# Sequence changes in a nanobody against a DUF2577 domain-containing protein

The target was a DUF2577 domain-containing protein from Lysinibacillus sphaericus.

Target sequence: MEDILKEIQKLVMGVLNAQKLTTVAYGTVLCISPLEVQLDQMLTLKEAQLKLTRAVMDHEVEMSLDGGAKQKYKVHNGLIIGDKVTMIRVHGGQQYLIIDKEVV

Starting nanobody, numbered sequentially: EVQLAESGGGLVEPGGSLRLSCAASGRTISNYFLGWGRQAPGKQRELVATINSNGRTGYVDSVKGRFTISRDNAKNTVYLQMNSLKPEDTAVYYCNARPGDSWSPSGISWGQGTQVTVSS

Predicted complex (target, then binder):
């Protein structure tokens, strides 16, 4: 009885892992043109598998104080080699969304 | 579209130095990430160095400490200072540019390349 339950648990865990469910992943930027991110010694993500958020790109923001005029500011958040990034693996494992990076 | 033109390549002995220049036209480069790649015969193009829009730099390990990338936004130009050159640095060197605020494979511009040959 207990051996059958362990075998069922192993099967279920194997199926769940094969689905490549959504999870948080961490990586290091290896290259910028094209973008490549290393997850571990055996896995490097290529640019086609990566989507960037505004948080890790250069972008403009408009800011104002109450009653003040809007001003445009450039945020220089683009990635460079060696940046450590936080990502979300999209279900199926074909895409990773880069959502943030370590501040240095 | 930004257009890129490299210069400064040539023949140099091991241990020597070269300075590559890449002049950009069509767009100002101030908001671009710039870089240098190289391609040796029979090999894929590989990254050498990058410099982002605020001056942060990155290098591959094989050139770290020997190569220095820099940019001059007023002259619309990026440079690669190559010191302590080795025969394995022999390649065609290409500069590249991509906008810091838009990331797609089709958004990377490459120059025509300049030949660097390191041999005795």
């Amino acid at each position: 009885m207990e051996d059958i339950l362990k075998e069922i648990q192993k099967l279920v865990m194997g199926v769940l892992n094969a689905q490549k469910l959504t999870t948080v992943a961490y990586g290091t930027v290896l290259c910028i043109s094209p973008l490549e991110v290393q997850l571990d010694q055996m896995l490097t993500l290529k640019e086609a598998q990566l989507k960037l958020t505004r948080a890790v790109m250069d972008h403009e923001v408009e800011m104002s104080l109450d009653g003040g005029a809007k001003q445009k500011y450039k945020v220089h958040n683009g990635l460079i080699i060696g940046d450590k990034v936080t990502m979300i693996r999209v279900h199926g494992g074909q895409q990773y969304l880069i959502i943030d990076k370590e501040v240095v | 579209e930004v257009q890129l033109a490299e210069s400064g390549g040539g023949l140099v002995e091991p241990g020597g130095s070269l300075r590559l220049s890449c002049a950009a036209s069509g767009r100002t480069i101030s908001n671009y990430f710039l870089g240098w790649g190289r391609q040796a015969p029979g090999k894929q193009r590989e990254l050498v160095a990058t410099i982002n829009s605020n001056g942060r730099t990155g290098y591959v390990d094989s050139v770290k400490g020997r190569f220095t990338i820099s940019r001059d936004n007023a002259k619309n130009t990026v440079y690669l200072q190559m010191n302590s050159l080795k025969p394995e640095d022999t390649a065609v060197y290409y500069c590249n540019a991509r906008p810091g605020d838009s990331w797609s494979p089709s958004g990377i511009s490459w120059g025509q390349g300049t030949q660097v040959t390191v041999s005795s």

All structures and effects of sequence changes were inferred from computational predictions rather than measured.

## p.Asn31Gly, p.Asn96Tyr and p.Ser104Gly

These changes were predicted to compromise binding relative to the starting nanobody, the initial reference. Binder Asn31 had hydrogen-bonded to target Lys74, while Asn96 and Ser104 had only grazed target Ser33 and Glu47, respectively. The variant could not be placed reliably, possibly because glycine removed a polar side-chain contact and loosened the loops.

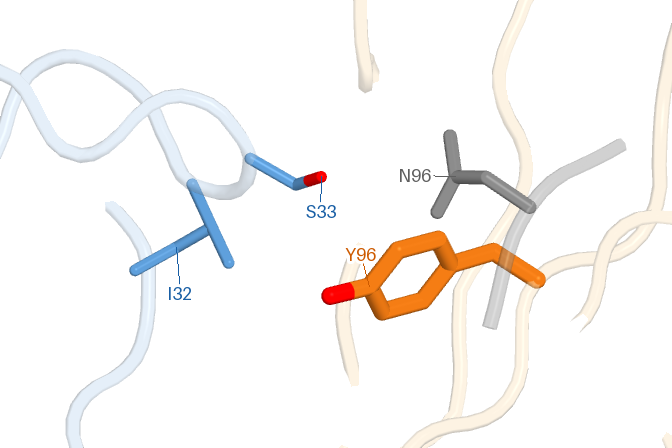
The p.Asn96Tyr change, with the old side chain in gray, the new in orange, and target Ile32 and Ser33 in blue. Throughout, dashed lines are the polar contacts of just the one model drawn; some don't hold up in repeat predictions, and the text doesn't count them.

## p.Gly100Ser and p.Trp103Asp

With this pair introduced into CDR3, binding was expected to weaken. Binder Gly100 had shared a backbone hydrogen bond with target Asp58, and Trp103 had rested against target Ile32, Leu35, Leu52 and Met57. No dependable complex emerged. A short, charged aspartate probably suited that hydrophobic patch poorly, although its effect was not isolated.

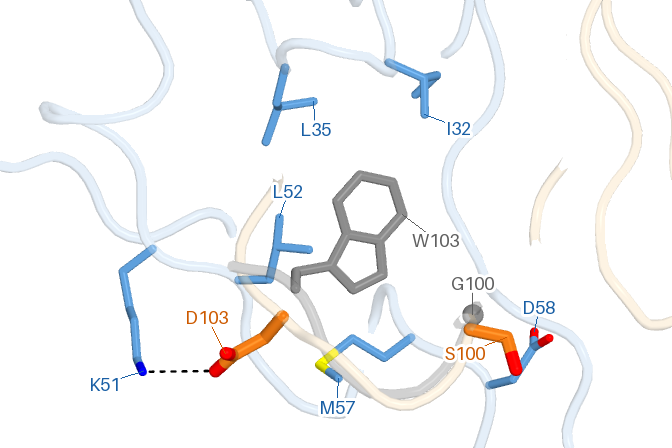
p.Trp103Asp and p.Gly100Ser beside target Ile32, Leu35, Leu52, Met57 and Asp58.

## p.Asn31Lys, p.Asn96Tyr and p.Gly100Lys

Following these changes, the complex showed impaired predicted binding, and its geometry was uncertain. Binder Lys31 may have repelled target Lys74, the former hydrogen-bond partner of Asn31. Lysine at binder position 100 may also have disturbed the close backbone approach to target Asp58, despite their opposite charges.

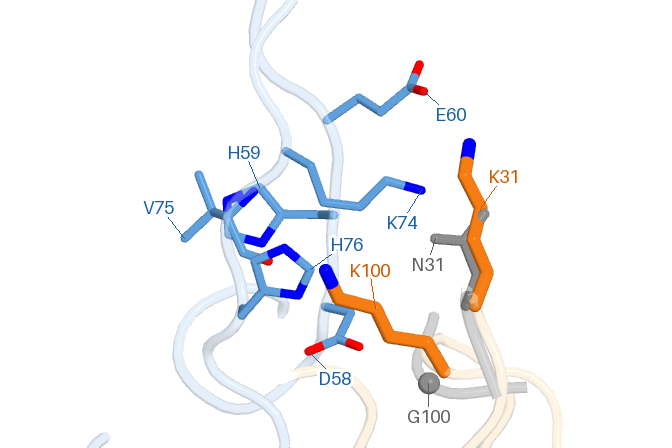
p.Gly100Lys and p.Asn31Lys overlaid on the reference pose, near target Asp58 and Lys74.

## p.Asn96Lys and p.Ser104Arg

After these changes, the modelled binder held the target more loosely than the reference did. The original residues had lain just within reach of target Ser33 and Glu47. Binder Arg104 might in principle have paired with that glutamate, but no reliable structure was obtained, and the marginal original contacts did not explain the loss.

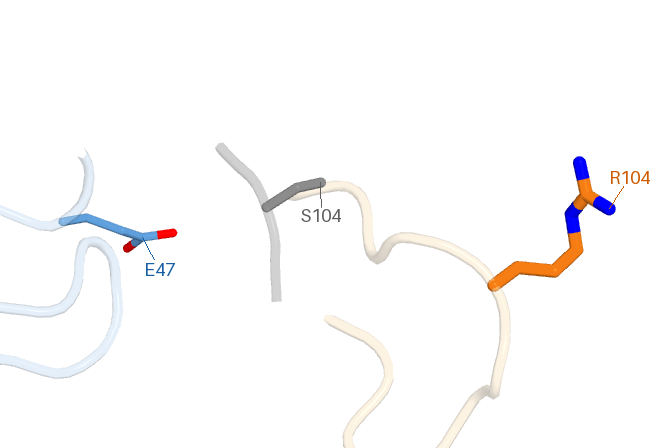
p.Ser104Arg overlaid on the reference pose, near target Glu47.

## p.Phe33Leu, p.Ile51Met and p.Asn54Arg

On evaluation, this variant was predicted to bind more weakly than the reference. Binder Phe33 had leaned on target Asp58 and Gly78, Asn54 had met target His76, and Ile51 had skimmed target Ile80. The new arrangement was unresolved, though a long arginine may have been hard to accommodate beside the histidine.

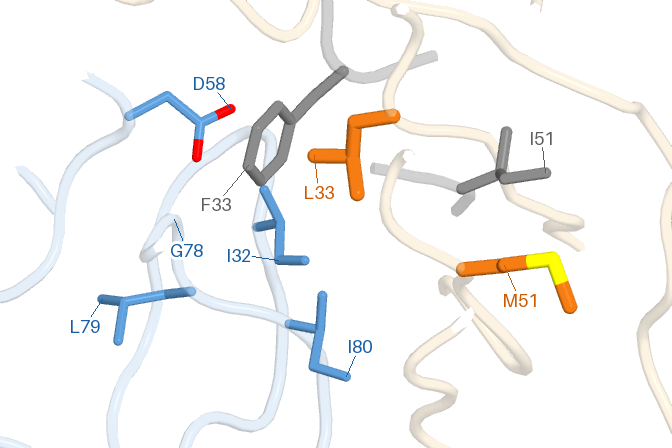
p.Phe33Leu and p.Ile51Met beside target Ile32, Asp58, Gly78 and Ile80.

## p.Phe33Ile and p.Trp103Tyr

Following these changes, the binder was predicted to bind far more tightly and became the reference. Binder Ile33 packed against target Ile32 instead of Asp58 and Gly78. Binder Tyr103 gave up target Ile32 but retained Leu35, Leu52 and Met57.

In the binder's CDR2, Thr50 and Asn52 gained hydrogen bonds to the target backbone at Ile81 and Gly78, respectively, and Asn52 also settled against target Ile80. Together, the smaller side chains may have let CDR2 seat more closely while keeping the hydrophobic patch covered. Neither change could be credited alone.

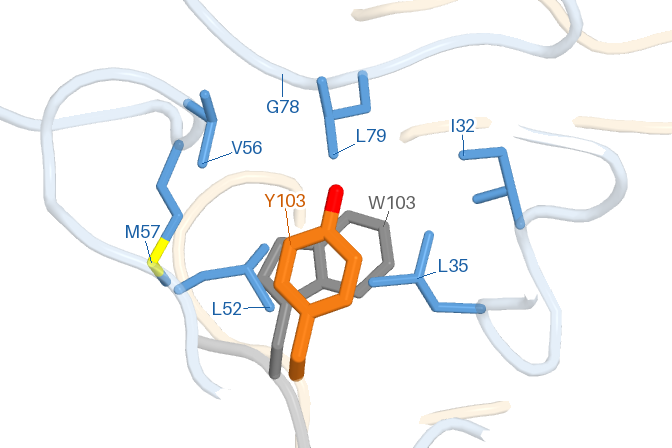
p.Trp103Tyr beside target Ile32, Leu35, Leu52 and Met57.

## p.Ser53Ala and p.Ser102Lys

Making these changes was expected to compromise binding. Binder Ser53 had hydrogen-bonded to target Asp58 and His76, whereas alanine merely rested against the histidine. Binder Lys102, like the serine before it, scarcely reached target Met57. Elsewhere, binder Asn31 gained packing against target Lys74, but Asn96 lost a hydrogen bond to target Ser33. The missing hydrogen bonds plausibly explained the decline.

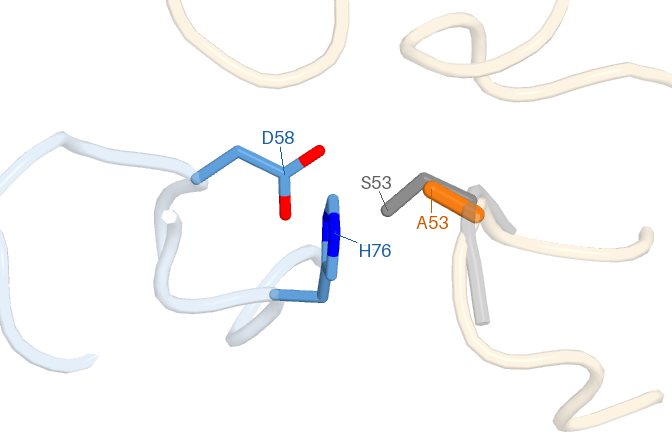
p.Ser53Ala beside target Asp58 and His76.

## p.Arg56Trp and p.Thr57Trp

With both tryptophans introduced, computed binding weakened greatly, and no convincing complex formed. Binder Arg56 had made a salt bridge with target Asp83, a hydrogen bond to the Gly78 backbone and a packing contact with Ile80, despite lying near the like-charged target Lys101. Binder Thr57 had only brushed target Ile80. Losing the salt bridge while adding bulk probably outweighed any relief of repulsion.

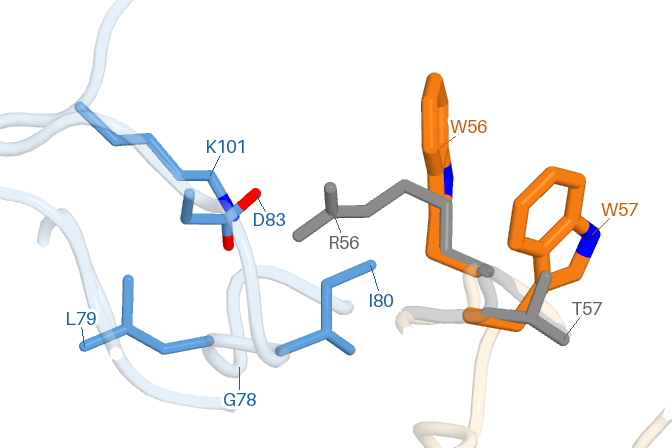
p.Arg56Trp and p.Thr57Trp overlaid on the reference pose, near target Gly78, Ile80, Asp83 and Lys101.

## p.Ser53Tyr and p.Tyr103Glu

Following this pair, the complex showed severely impaired predicted binding and no settled orientation. Binder Glu103 would have brought a charge to target Leu35, Leu52 and Met57, where an aromatic ring had lain. Binder Tyr53 was probably too long to reproduce serine's hydrogen bonds to target Asp58 and His76.

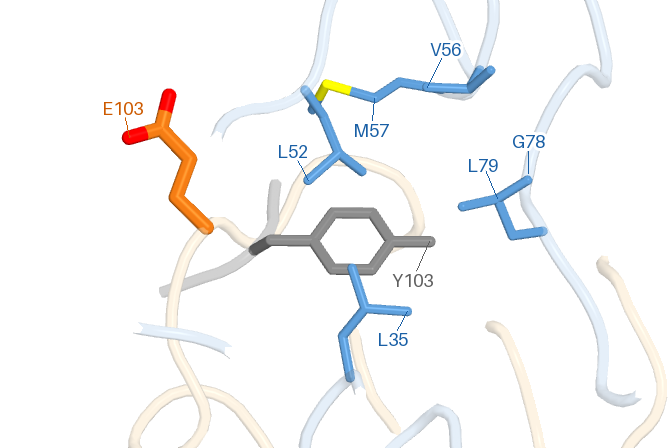
p.Tyr103Glu overlaid on the reference pose, near target Leu35, Leu52 and Met57.

## p.Gly100Pro, p.Tyr103Phe and p.Ile108Leu

After these changes, the binder was predicted to hold on far more loosely, and its placement was doubtful. Proline restricts the backbone and lacks an amide hydrogen, so it may have broken the bond between binder position 100 and target Asp58. The other changes were conservative but could have altered packing, at the target's hydrophobic patch for position 103 and at target Ser33 and Pro34 for position 108.

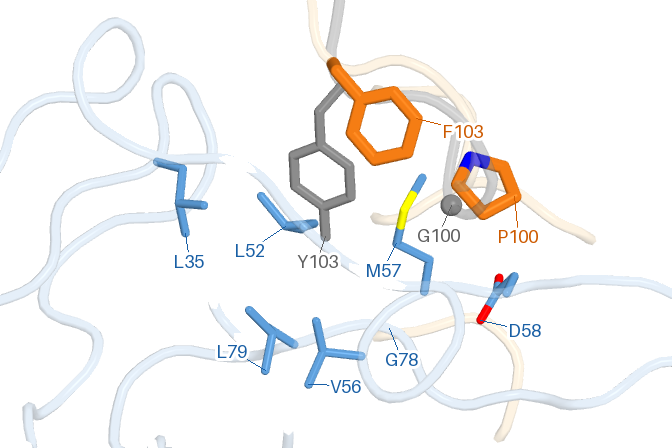
p.Tyr103Phe and p.Gly100Pro overlaid on the reference pose, near target Leu35, Leu52, Met57 and Asp58.

## p.Asn54Gly, p.Thr57Ala and p.Asp101Ser

When evaluated, this variant was computed to bind far more strongly and replaced the reference. Binder Gly54 retained only a glancing contact with target His76, and Ala57 remained at the edge of target Ile80. Binder Ser101 lay against target Asp58, as the aspartate had, while Ile33 gained contact with target Gly78.

Removing a negative charge beside target Asp58 may have relieved repulsion, and glycine may have eased the CDR2 turn. These contributions were not separated.

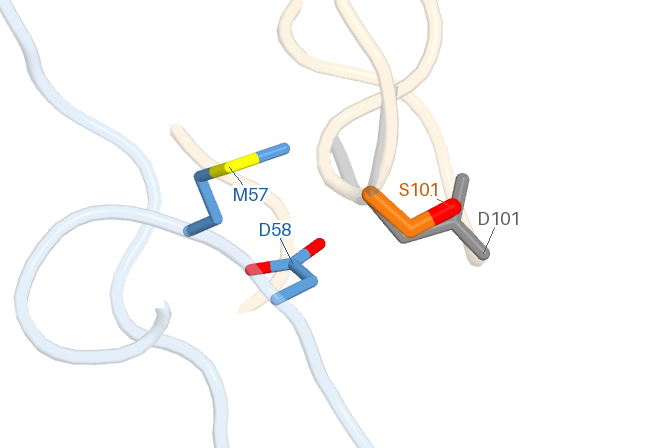
p.Asp101Ser beside target Met57 and Asp58.

## p.Gly58Glu and p.Gly100Asp

These changes were predicted to compromise binding severely, leaving the new contacts undefined. Binder Gly58 had lightly touched target Ile80 and Ile81, unpromising neighbours for a carboxylate. Binder Asp100 would have placed a negative charge beside its backbone partner, target Asp58, probably causing repulsion.

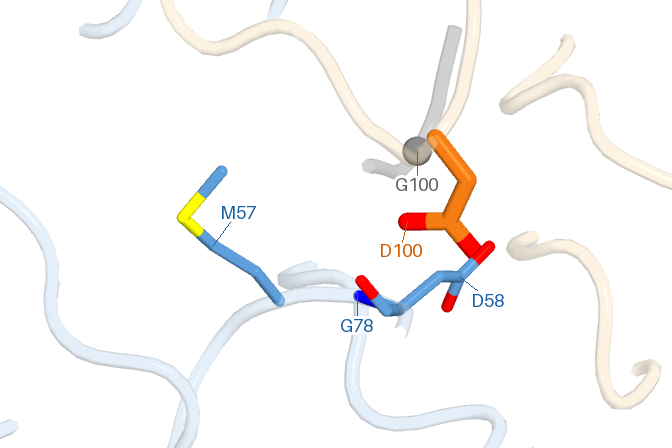
p.Gly100Asp overlaid on the reference pose, near target Met57, Asp58 and Gly78.

## p.Arg56Ile and p.Gly58Ile

With both isoleucines introduced, binding was expected to weaken sharply, and the binder could not be positioned with confidence. Although hydrophobic like target Ile80, binder Ile56 could replace neither arginine's salt bridge to target Asp83 nor its side-chain hydrogen bonding. Binder Ile58 may have crowded target Ile80 and Ile81.

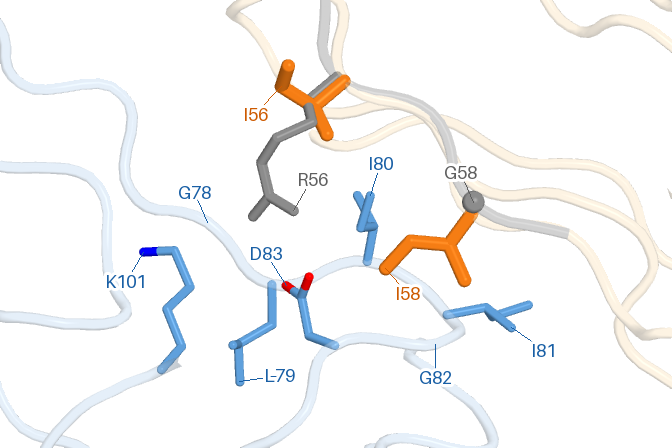
p.Arg56Ile and p.Gly58Ile overlaid on the reference pose, near target Gly78, Ile80, Ile81 and Asp83.

## p.Ile33Val, p.Thr50Gly and p.Gly100Leu

Following these changes, modelled binding was greatly impaired, with no trustworthy interface. Binder Thr50 had nestled against target Ile32, Ile80 and Ile81 and hydrogen-bonded to the Ile81 backbone, contacts that glycine probably forfeited. Binder Val33 offered less surface to target Ile32 and Gly78, and Leu100 may have strained the backbone pairing with target Asp58.

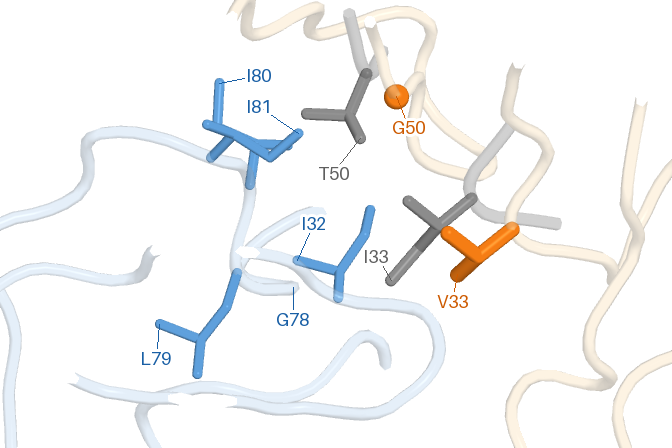
p.Thr50Gly and p.Ile33Val beside target Ile32, Gly78, Ile80 and Ile81.

## p.Ile51Leu, p.Gly58Asp and p.Pro105Tyr

After these changes, the binder's predicted hold was much looser and its position unclear. Binder Ile51 and Gly58 had bordered target Ile80, and Pro105 had bordered target Glu47. Such faint contacts explained little, although a charge beside the target isoleucines or a less rigid CDR3 could have contributed.

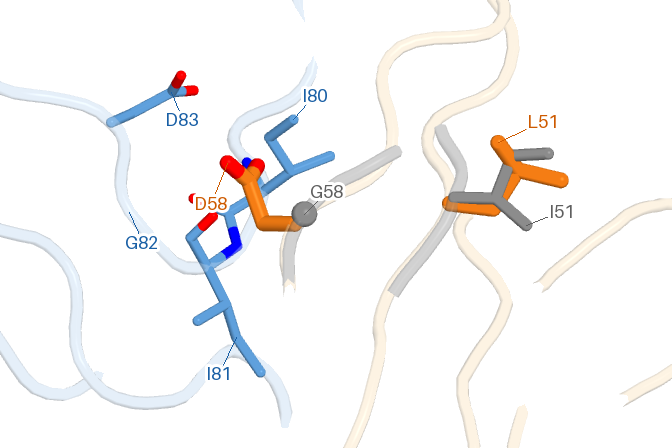
p.Gly58Asp and p.Ile51Leu overlaid on the reference pose, near target Ile80, Ile81 and Asp83.

## p.Thr50Asn, p.Ser53Val and p.Gly58Val

On evaluation, this variant was expected to bind far more weakly, and it gave no credible binding mode. Binder Asn50 lacked threonine's methyl group for packing among the target isoleucines, and Val53 lacked a hydroxyl for target Asp58 and His76. Either loss, or added bulk at binder position 58, may have been responsible.

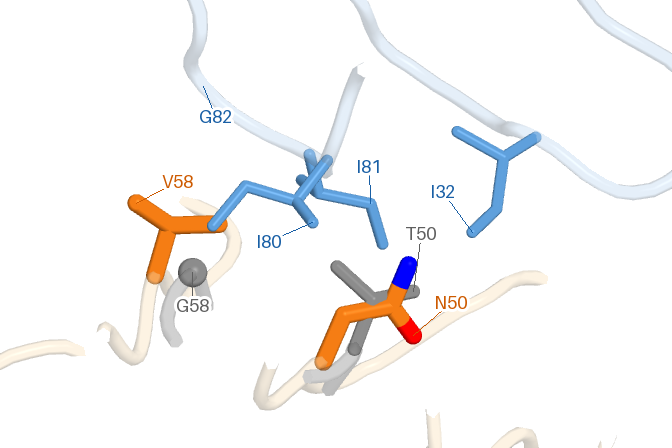
p.Thr50Asn and p.Gly58Val beside target Ile32, Ile80 and Ile81.

## p.Gly54Tyr, p.Ser101Arg and p.Ser102Thr

Following these changes, the binder was predicted to bind far less tightly, without a well-defined complex. Binder Ser101 had abutted target Asp58, while Gly54 and Ser102 had hardly reached target His76 and Met57. Arginine offered a complementary charge, but its bulk or that of tyrosine may have prevented a close fit.

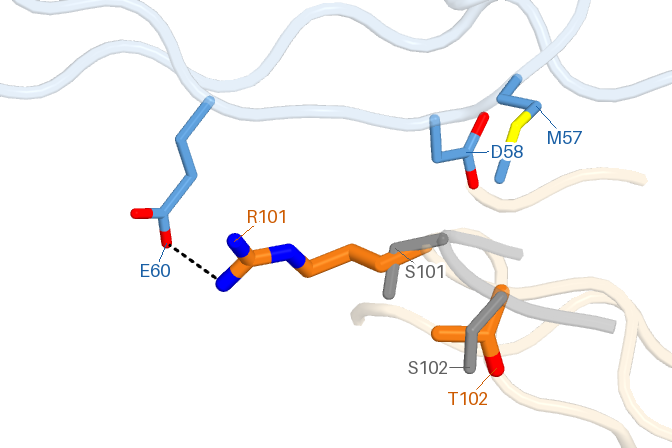
p.Ser101Arg and p.Ser102Thr beside target Met57, Asp58 and Glu60.

## Changes carried forward

The best design carried p.Phe33Ile, p.Asn54Gly, p.Thr57Ala, p.Asp101Ser and p.Trp103Tyr. It was predicted to bind far better than the starting nanobody, through a confidently modelled interface.

Final sequence: EVQLAESGGGLVEPGGSLRLSCAASGRTISNYILGWGRQAPGKQRELVATINSGGRAGYVDSVKGRFTISRDNAKNTVYLQMNSLKPEDTAVYYCNARPGSSYSPSGISWGQGTQVTVSS

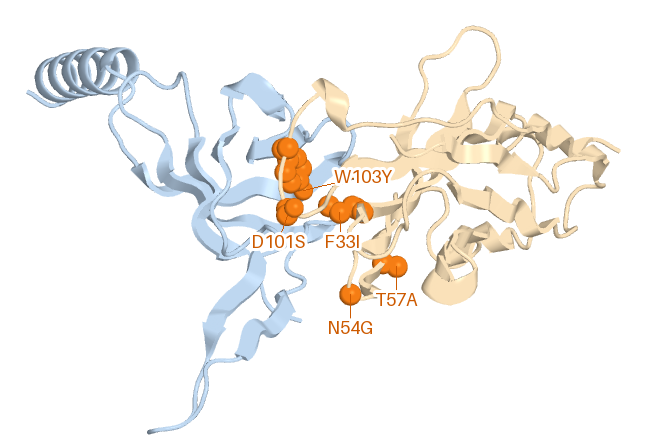
The final complex, with the target in pale blue, the binder in pale orange and the changed side chains as orange spheres.

The predictions favored moderately sized binder side chains on the target's hydrophobic surface: Ile33 against target Ile32, Thr50 among target Ile32, Ile80 and Ile81, and aromatic Tyr103 over target Leu35, Leu52 and Met57. Binder Leu47, Val60 and Ile108 extended this packing.

The favored polar contacts joined binder Ser53 to target Asp58 and His76, binder Gly100 to the target Asp58 backbone, and binder Arg56 to target Asp83. Binder Asn52 and Arg98, never varied, added a hydrogen bond to target Gly78 and a salt bridge with target Glu47, respectively.

Overall, the predictions favored small, uncharged residues at binder positions 54, 57 and 101, and glycine at 58 and 100. They disfavored acidic residues at 103, hydrophobic replacements for Arg56, and loss of the small hydroxyl-bearing side chains at 50 and 53. Because every variant combined changes, each of these preferences remained an inference.